# Shaping a minibinder for a bacterial N-acetyltransferase

The target is [ribosomal protein bS18]-alanine N-acetyltransferase, a bacterial enzyme that acetylates the N-terminus of a ribosomal protein.

Target sequence: MTEADLVDLVLAEEEKPAWTAAQFAEELYHPYAWQFVACHGETSRFAGYICCRSVVGEGEILKFSVIRDFRGQGVGRLLLQSALQRMAEEGASRCYLEVRDSNDIARDLYEKFGFRQIGYRRDYYSSPREAAVVYKLNIAKGGKAK

Starting binder, 63 residues: MALEEFLRELAAAVAGRSPEEIERRLREFRRQYRPDDPITIVFGRRVEEDGRPRLVFEPVPLR

Co-folded model of the target and the binder:
């Protein structure tokens, strides 16, 4: 009976805060939502995900996470490249995202992909309360998002 | 394959399956990890069919 509640390990990431299974399921029903999921091996072990929305020339990245055991192996770059390529294929010319102000690792990755800061939202995140930095990428025609 | 099955079952939880059942399936998924296996990408999206949402999952070739 000590099978620890492992739900939080899969969707919540061991680092806080992450989505619960219920919160992830809610996103699956959002209009214009789609996701890429990274899997490791033939058993399809869950390594990370990127949750996006796209509508009429615009894309948005809503959630982007790599499970700690897979960090530093290029999984995040692969997920981001796949998402931006899909947005380009669907005719999006721009991609937007928000990220915690303190998330230097993610911000560095986004800036390396050509995202530029365009805004700042005070008290956007909770637990802990923190500002968001708003980023934008212009998506080049021909699938420049690799 | 297993991931597509887990994603389908996660989506089915929105259709009435318990959170505990989803958690059990995801736990089994994690136990099968092998470090040397390649990374694959699966694309998931919602479609509507007869006014009901349904999830579609398909493998994506890496480039």
């Amino acid at each position: 009976m000590t099978e620890a509640d492992l739900v939080d390990l899969v969707l919540a990431e061991e680092e806080k805060p992450a989505w619960t299974a219920a919160q992830f399921a809610e996103e699956l029903y959002h209009p214009y939502a789609w996701q890429f999921v990274a899997c490791h091996g033939e058993t399809s072990r869950f390594a990370g995900y990127i949750c996006c929305r796209s509508v009429v020339g615009e894309g948005e990245i809503l959630k982007f996470s790599v499970i700690r055991d897979f960090r530093g192996q290029g999984v995040g770059r692969l997920l981001l490249q796949s998402a931006l390529q899909r947005m380009a294929e669907e005719g999006a010319s721009r991609c937007y995202l928000e990220v915690r102000d303190s998330n230097d690792i993610a911000r560095d990755l986004y800036e390396k992909f050509g995202f530029r800061q365009i805004g700042y939202r005070r008290d956007y995140y909770s637990s802990p309360r923190e500002a968001a930095v708003v980023y934008k990428l212009n998506i080049a025609k021909g699938g420049k998002a690799k | 394959m297993a991931l597509e099955e887990f994603l389908r079952e996660l989506a089915a939880a929105v259709a009435g399956r318990s959170p505990e059942e989803i958690e059990r399936r995801l736990r089994e998924f994690r136990r099968q990890y092998r470090p040397d296996d390649p990374i694959t990408i699966v694309f998931g999206r919602r479609v509507e069919e007869d006014g009901r949402p349904r999830l579609v999952f398909e493998p994506v070739p890496l480039r």

The site includes a target strand running from Ala33 to His40, the loop after it, and helices bearing Phe24, Leu28, Leu78 and Arg86. Every structure and outcome here is computed, and none has been tested by experiment. Each round makes substitutions in the baseline, the best binder so far. At first this is the starting design, which has no reliable predicted position on the target.

## Round 1

V42T+G44L alters the binder's first strand, where neither old residue has contacts that can be assigned. Carrying the pair, the binder is predicted to bind less well than the baseline. It still finds no dependable placement, so contacts cannot explain the decline. Both substitutions are dropped.

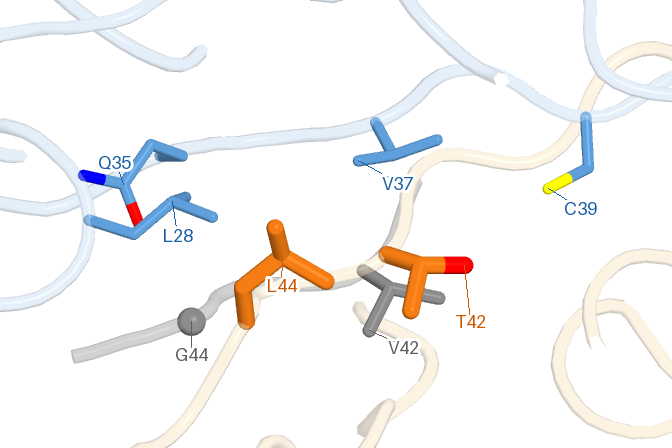
V42T+G44L near target Leu28, Gln35, Val37 and Cys39, with old side chains gray, new ones orange and target residues blue. The close-ups each come from a single predicted structure, whose polar contacts are dashed; some don't hold up in repeat predictions, and the text doesn't count them.

## Round 2

Q32E+Y33R puts charges at the end of the binder's second helix and in the next loop, again with no known contacts to lose. Adding it should leave binding about the same. Glu32 finds no lasting partner and Arg33 only grazes target Ser44 and Arg45, probably too little to matter. The baseline stands.

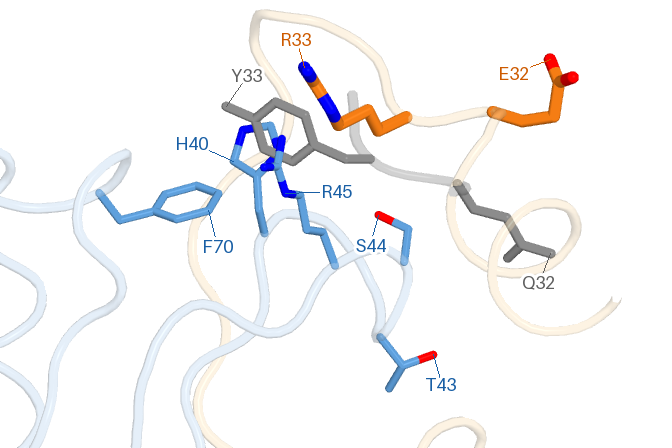
Q32E+Y33R with target His40, Thr43, Ser44, Arg45 and Phe70.

## Round 3

D37E+G44L lengthens an acidic loop residue and gives the strand glycine a side chain, in a binder still without a defined docking position. The pair appears to improve predicted binding greatly and becomes the baseline.

Glu37 merely brushes target Gly41. Leu44 forms a backbone-to-backbone hydrogen bond with target Gln35 and packs against Gln35 and Val37. The binder is now pairing strand to strand with the target, which leucine plausibly supports better than flexible glycine. Yet G44L did not help alongside V42T, so its context matters.

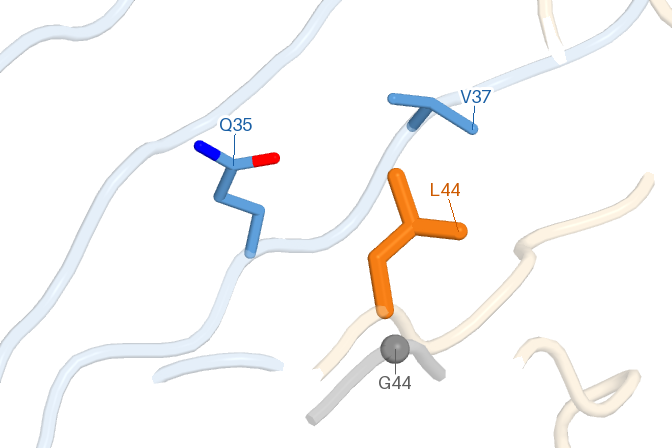
G44L beside target Gln35 and Val37.

## Round 4

M1S+L10V+P35K+V60I touches several parts of the interface. Binder Met1 shares a backbone hydrogen bond with target Phe46, and Leu10 rests on target Phe24, Ala25 and Leu28. Pro35 skims target Gly41, while Val60 meets target Phe36.

With these substitutions, modelled binding is much weaker and the binder loses its defined position. Valine is shorter than leucine and less suited to a helix, making L10V a reasonable but unproven suspect. None is kept.

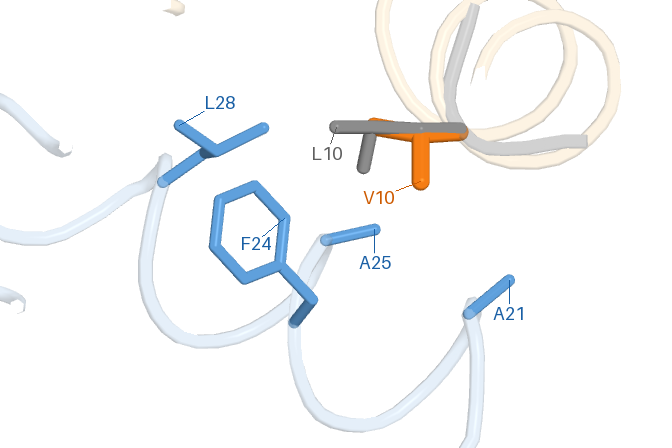
L10V with target Ala21, Phe24, Ala25 and Leu28.

## Round 5

F6A+L44F removes one aromatic ring and adds another. Binder Phe6 packs against target Phe24 and Val37, and Leu44 lies along target Gln35 and Val37. Adding the pair should make binding far weaker. No reliable complex emerges, and the pair is discarded. Alanine may leave a hydrophobic gap, phenylalanine may crowd the paired strands, or both.

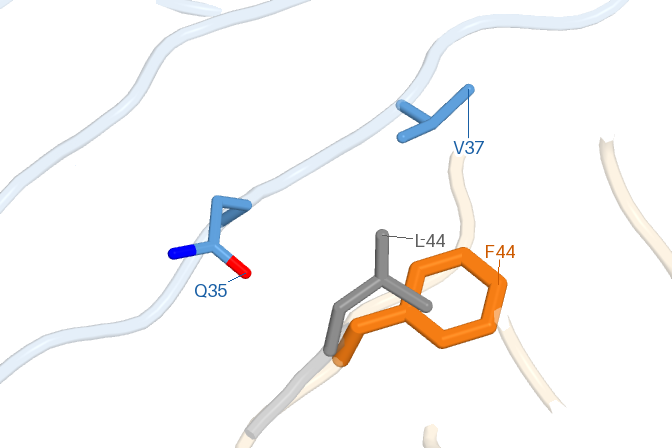
L44F next to target Gln35 and Val37.

## Round 6

E9D+L44A shortens binder Glu9, which only grazes target Ala21, and Leu44, which covers target Gln35 and Val37. The pair appears to impair predicted binding severely, leaving no trustworthy placement, and is rejected. Alanine can still make backbone hydrogen bonds, so lost side-chain packing is a likely cause, although aspartate could also weaken the binder's helix.

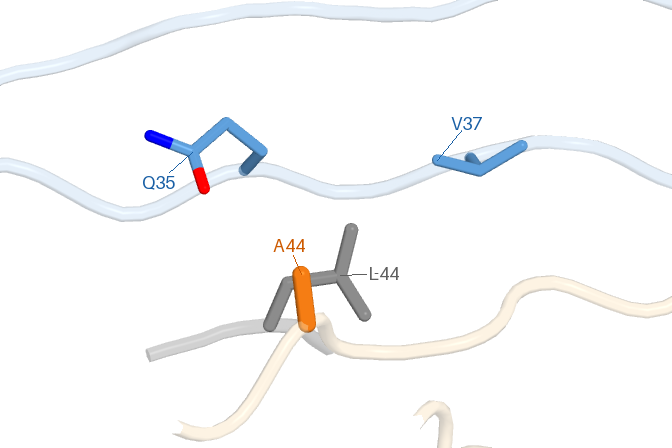
L44A next to target Gln35 and Val37.

## Round 7

A13E+Y33F changes binder Ala13, which lightly touches target Ala21, Ala22, Ala25 and Tyr29, and Tyr33, which has no consistent partner. Carrying both, the binder is predicted to bind better, and it becomes the baseline.

Glu13 now packs on target Ala21 and Ala22, probably through the hydrocarbon part of its longer side chain. Phe33, lacking tyrosine's hydroxyl, settles against target Cys39. Either new contact could account for the gain.

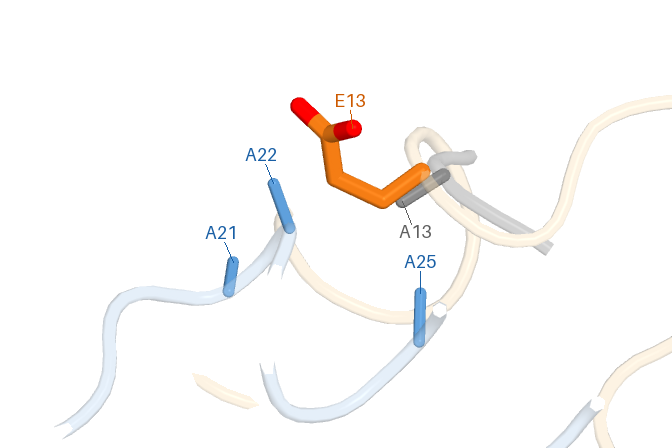
A13E with target Ala21, Ala22 and Ala25.

## Round 8

A15S+P53K replaces binder Ala15, which makes no regular target contact, and Pro53, a second-strand residue resting on target Tyr29. Adding the pair should weaken binding sharply.

Neither new residue holds on to the target, and the binder shifts. Its Leu10 gains target Ala21, but Phe6 leaves target Phe46 and Val14 loses its backbone hydrogen bond to target Tyr29. Exchanging a rigid proline for a flexible, charged lysine seems the likelier cause. The baseline is retained.

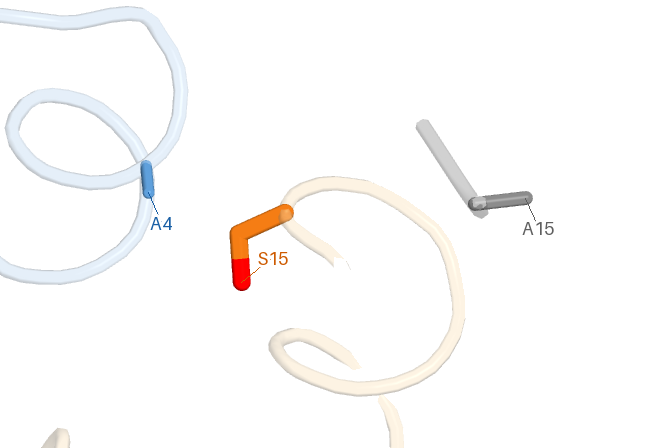
A15S near target Ala4, with the old binder superimposed on the new pose.

## Round 9

T40F+R46V acts near both ends of the binder's first strand. Thr40 pairs its backbone with target Cys39. Arg46 packs on target Leu28 and Tyr29 and hydrogen-bonds to the Leu28 backbone. The pair appears to have little effect on predicted binding and is not adopted.

Phe40 keeps the backbone bond and adds packing on target Cys39 and Gly41. Val46 keeps the packing but loses the hydrogen bond, and binder Val14 lets go of target Ala25 and Tyr29. Gains and losses may simply cancel.

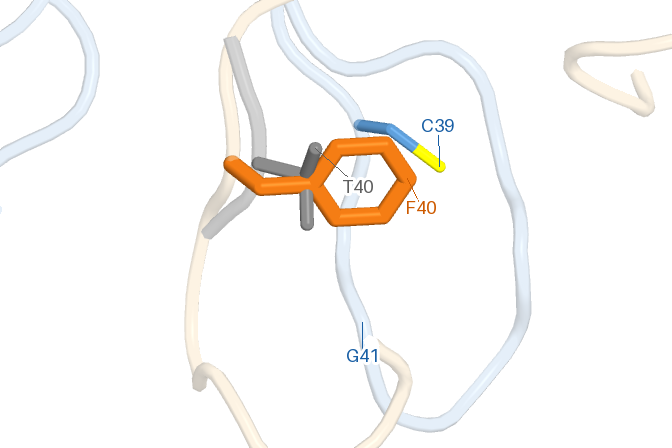
T40F beside target Cys39 and Gly41.

## Round 10

E13Y+I41Y+R45W+R46F introduces aromatic rings throughout. Binder Glu13 meets target Ala21 and Ala22, while Ile41 nestles among target Phe36, Ala38, Leu78 and Leu79. Arg45 lies on target Trp34, near the like-charged Arg86, and Arg46 engages target Leu28 and Tyr29.

The variant's predicted binding is far poorer, with no dependable docking, and it is set aside. Tyrosine may be too large and polar for the hydrophobic pocket around position 41, but the substitutions cannot be judged separately.

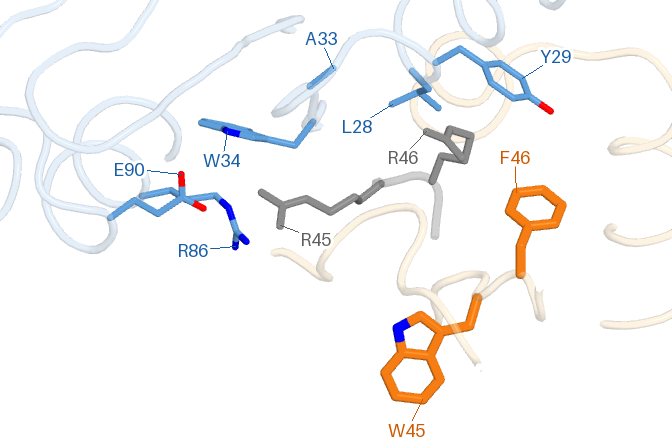
R45W+R46F with target Leu28, Tyr29, Trp34 and Arg86, the variant overlaid on the earlier design's pose.

## Round 11

L3I+F43L swaps one hydrophobic residue for another at each position. Binder Leu3 packs on target Cys39 and shares a backbone hydrogen bond with target Ser44. Phe43 lies against target Trp34, Phe36 and Arg86. Adding the pair should make binding much weaker, so it is dropped.

Leu43 keeps the same partners, but Ile3 only brushes target Phe46. The binder moves, and its Val14 and Arg46 lose their hydrogen bonds to target Tyr29 and Leu28. Isoleucine's branch near the backbone may fit poorly, though the smaller Leu43 could also contribute.

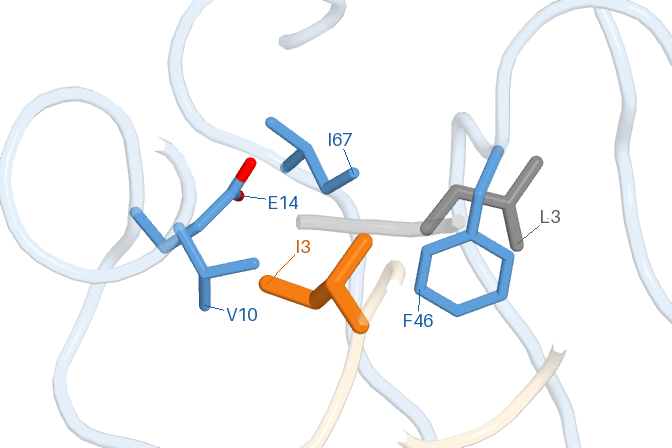
L3I with target Val10, Glu14, Phe46 and Ile67, the old binder superimposed on the new pose.

## Round 12

In A15S+R17A+T40V+E58R, only binder Thr40 starts with a steady contact, its backbone bond to target Cys39. The set appears to improve predicted binding and becomes the baseline.

Val40 keeps that bond, Ser15 and Ala17 stay clear of the interface, and Arg58 approaches target Arg86, a pairing that should repel. These contacts do not explain the gain, which might instead reflect the binder's own fold. Since Ser15 is tolerated here, P53K looks more responsible for round 8.

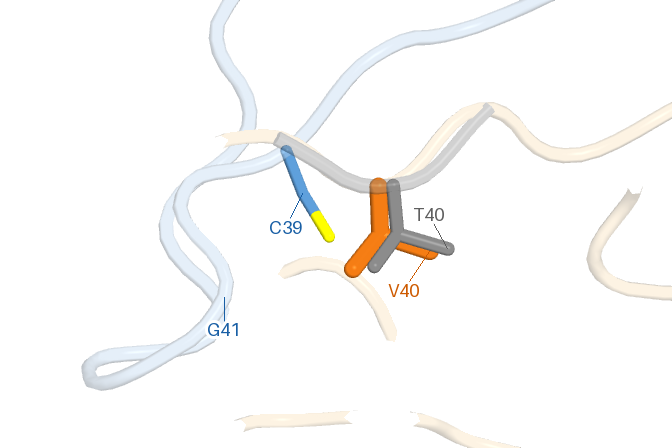
T40V beside target Cys39 and Gly41.

## Round 13

E13F+F43Y changes binder Glu13, against target Ala21 and Ala22, and Phe43, against target Trp34, Phe36 and Arg86. Carrying the pair, the binder is essentially unchanged in modelled binding, and the baseline stays.

Both new residues keep the old partners, and Tyr43 adds a hydrogen bond to target Arg86. That bond may only repay the cost of taking the hydroxyl out of water. Position 13 seems to offer packing that does not depend on a charge.

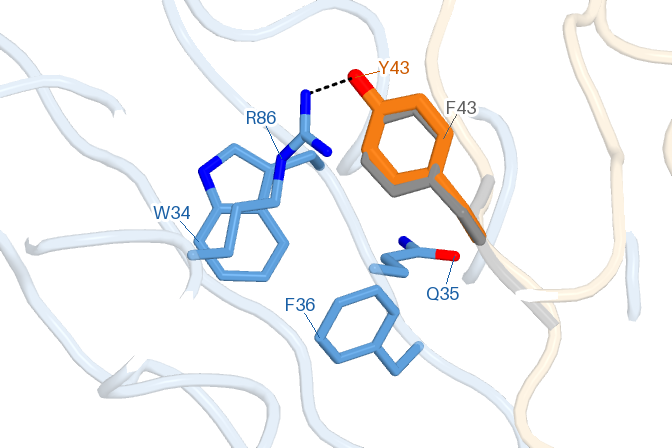
F43Y among target Trp34, Gln35, Phe36 and Arg86.

## Round 14

L44F+R45L replaces binder Leu44, paired with target Gln35 and touching Val37, and Arg45, which lies on target Trp34 near Arg86. Adding it should make binding far weaker. The binder has no reliable placement, even with a like-charge pairing removed, and the pair is discarded. Phe44 also accompanied the collapse in round 5, suggesting that its ring fits badly, though it never appears alone.

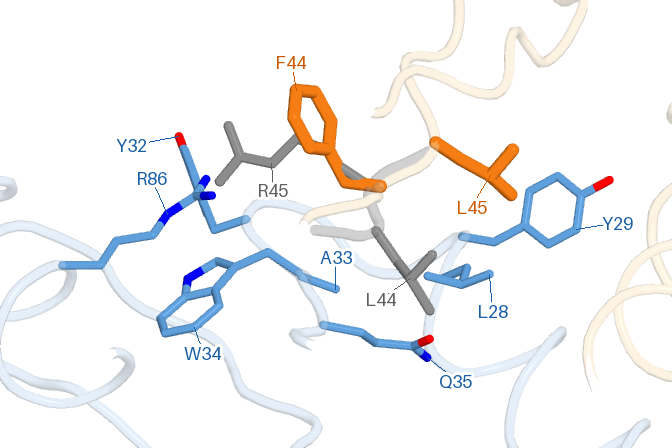
L44F+R45L with target Leu28, Tyr29, Trp34, Gln35 and Arg86.

## Round 15

V14L+E37D enlarges binder Val14, which packs on target Ala25 and makes a backbone hydrogen bond to Tyr29. It also shortens Glu37, which skims target Gly41 and Glu42. The pair appears to impair predicted binding and is not kept.

Leu14 retains the bond and extends its packing to target Leu28 and Tyr29, binder Pro53 gains contact with that tyrosine, and Asp37 skims the same loop. The contacts leave the decline unexplained. Docking does survive with Asp37, which hints that Leu44 was the larger contributor in round 3.

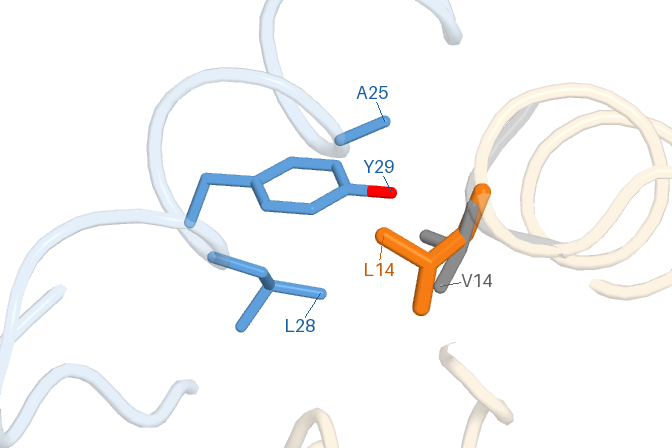
V14L with target Ala25, Leu28 and Tyr29.

## Round 16

E9R+L10F+V40N+I41L spans helix and strand. Binder Glu9 grazes target Ala21, and Leu10 covers target Phe24, Ala25 and Leu28. Val40 pairs with target Cys39, while Ile41 sits among target Phe36, Ala38, Leu78 and Leu79. The variant is expected to bind less well, and the baseline holds.

Arg9 gains a salt bridge to target Asp5 and packs on target Met1, and Asn40 keeps the backbone bond. However, Phe10 retains only Ala25 and Leu41 only Phe36. Binder Met1, Phe6 and Glu13 also lose contacts. The lost hydrophobic fit probably outweighs the new charge pair.

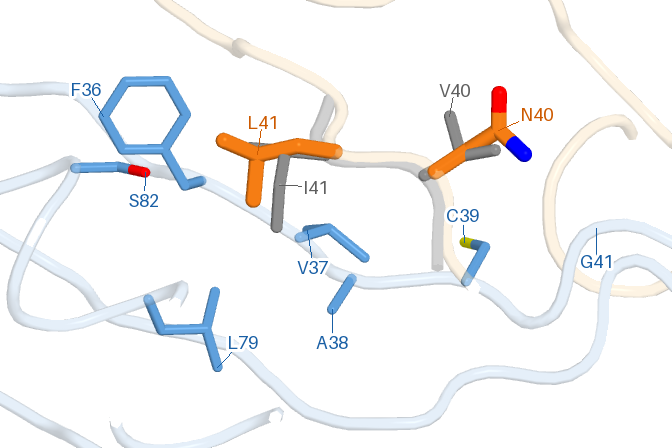
V40N+I41L with target Phe36, Ala38, Cys39 and Leu79.

## Round 17

L3H+E13Q+I39M+L55F changes binder Leu3, at target Cys39 and Ser44, and Glu13, at target Ala21 and Ala22. It also replaces Ile39, on target Val75 and Leu78, and Leu55, which brushes target Leu28. Adding the set should make binding much weaker, and it is rejected.

The binder shifts. His3 moves to target Ser65 and Ile67, Gln13 and Phe55 meet target Leu28 and Tyr29, and Met39 adds target Ala38, Cys39 and His40. Despite these and other new contacts, binder Met1 loses its bond to target Phe46, and Leu10 leaves target Phe24 and Ala25. As in round 11, replacing Leu3 accompanies displacement, suggesting that it anchors the helix.

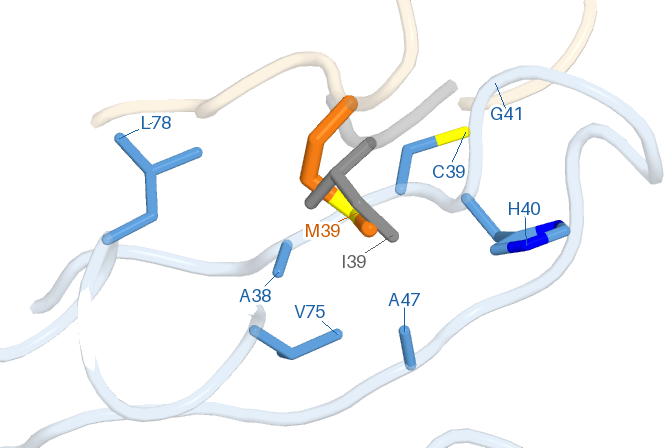
I39M with target Ala38, Cys39, His40, Val75 and Leu78.

## Round 18

E37S+V42Y replaces binder Glu37, lightly touching target Gly41 and Glu42, and Val42, which both packs on target Val37 and pairs with its backbone. The pair appears to weaken predicted binding and is dropped.

Ser37 grazes target Leu78. Tyr42 keeps the backbone bond but packs on target Cys39 instead, and binder Phe33 loses that cysteine, perhaps displaced by the new ring. A new hydrogen bond from binder Arg30 to target Ser44 does not seem to compensate.

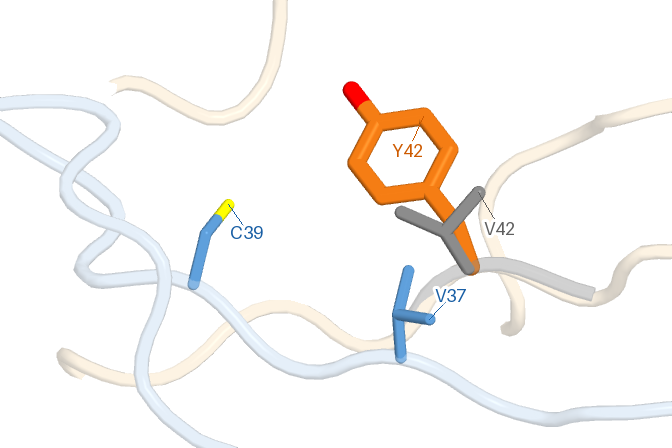
V42Y beside target Val37 and Cys39.

## The resulting design

The best design is the baseline from round 12, carrying A13E+A15S+R17A+Y33F+D37E+T40V+G44L+E58R. It is predicted to bind far better than the start, with a confidently modelled interface.

Final sequence: MALEEFLRELAAEVSGASPEEIERRLREFRRQFRPDEPIVIVFLRRVEEDGRPRLVFRPVPLR

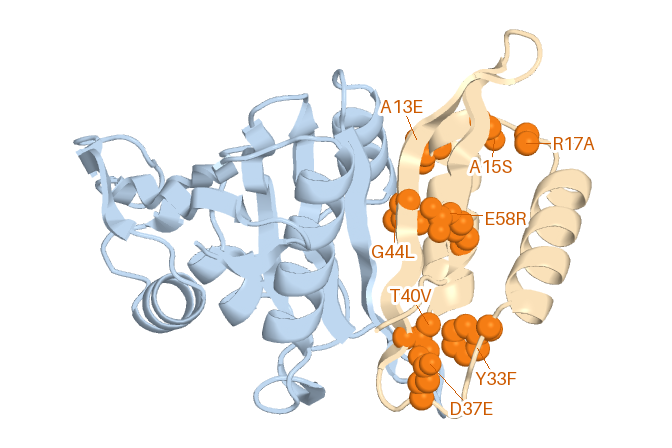
The final complex, with the target pale blue, the binder pale orange and side chains that differ from the start as orange spheres.

## What this target wants

The predictions favor a binder strand whose positions 40, 42 and 44 pair their backbones with target Cys39, Val37 and Gln35. Position 40 keeps its bond with varied side chains, while the best results come with compact valine at 42 and leucine at 44. Between these, Ile41 fills the pocket of target Phe36, Ala38, Leu78 and Leu79, Ile39 covers target Val75 and Leu78, and phenylalanine or tyrosine at 43 meets target Trp34, Phe36 and Arg86.

They also favor a hydrophobic helix face, with binder Leu3 on target Cys39, Phe6 on Phe24, Val37 and Phe46, Leu10 on Phe24, Ala25 and Leu28, and Val14 on Ala25. A side chain at 13 long enough to pack on target Ala21 and Ala22, and phenylalanine at 33 against target Cys39, complete the fit.

The models disfavor variants that replace binder Leu3, Phe6, Leu10, Ile41 or Leu44, even conservatively, or that put tyrosine at 42 or lysine at 53. Because the substitutions come in groups, each warning is an inference. Across these predictions, an extra hydrogen bond or salt bridge does not make up for disturbed hydrophobic packing.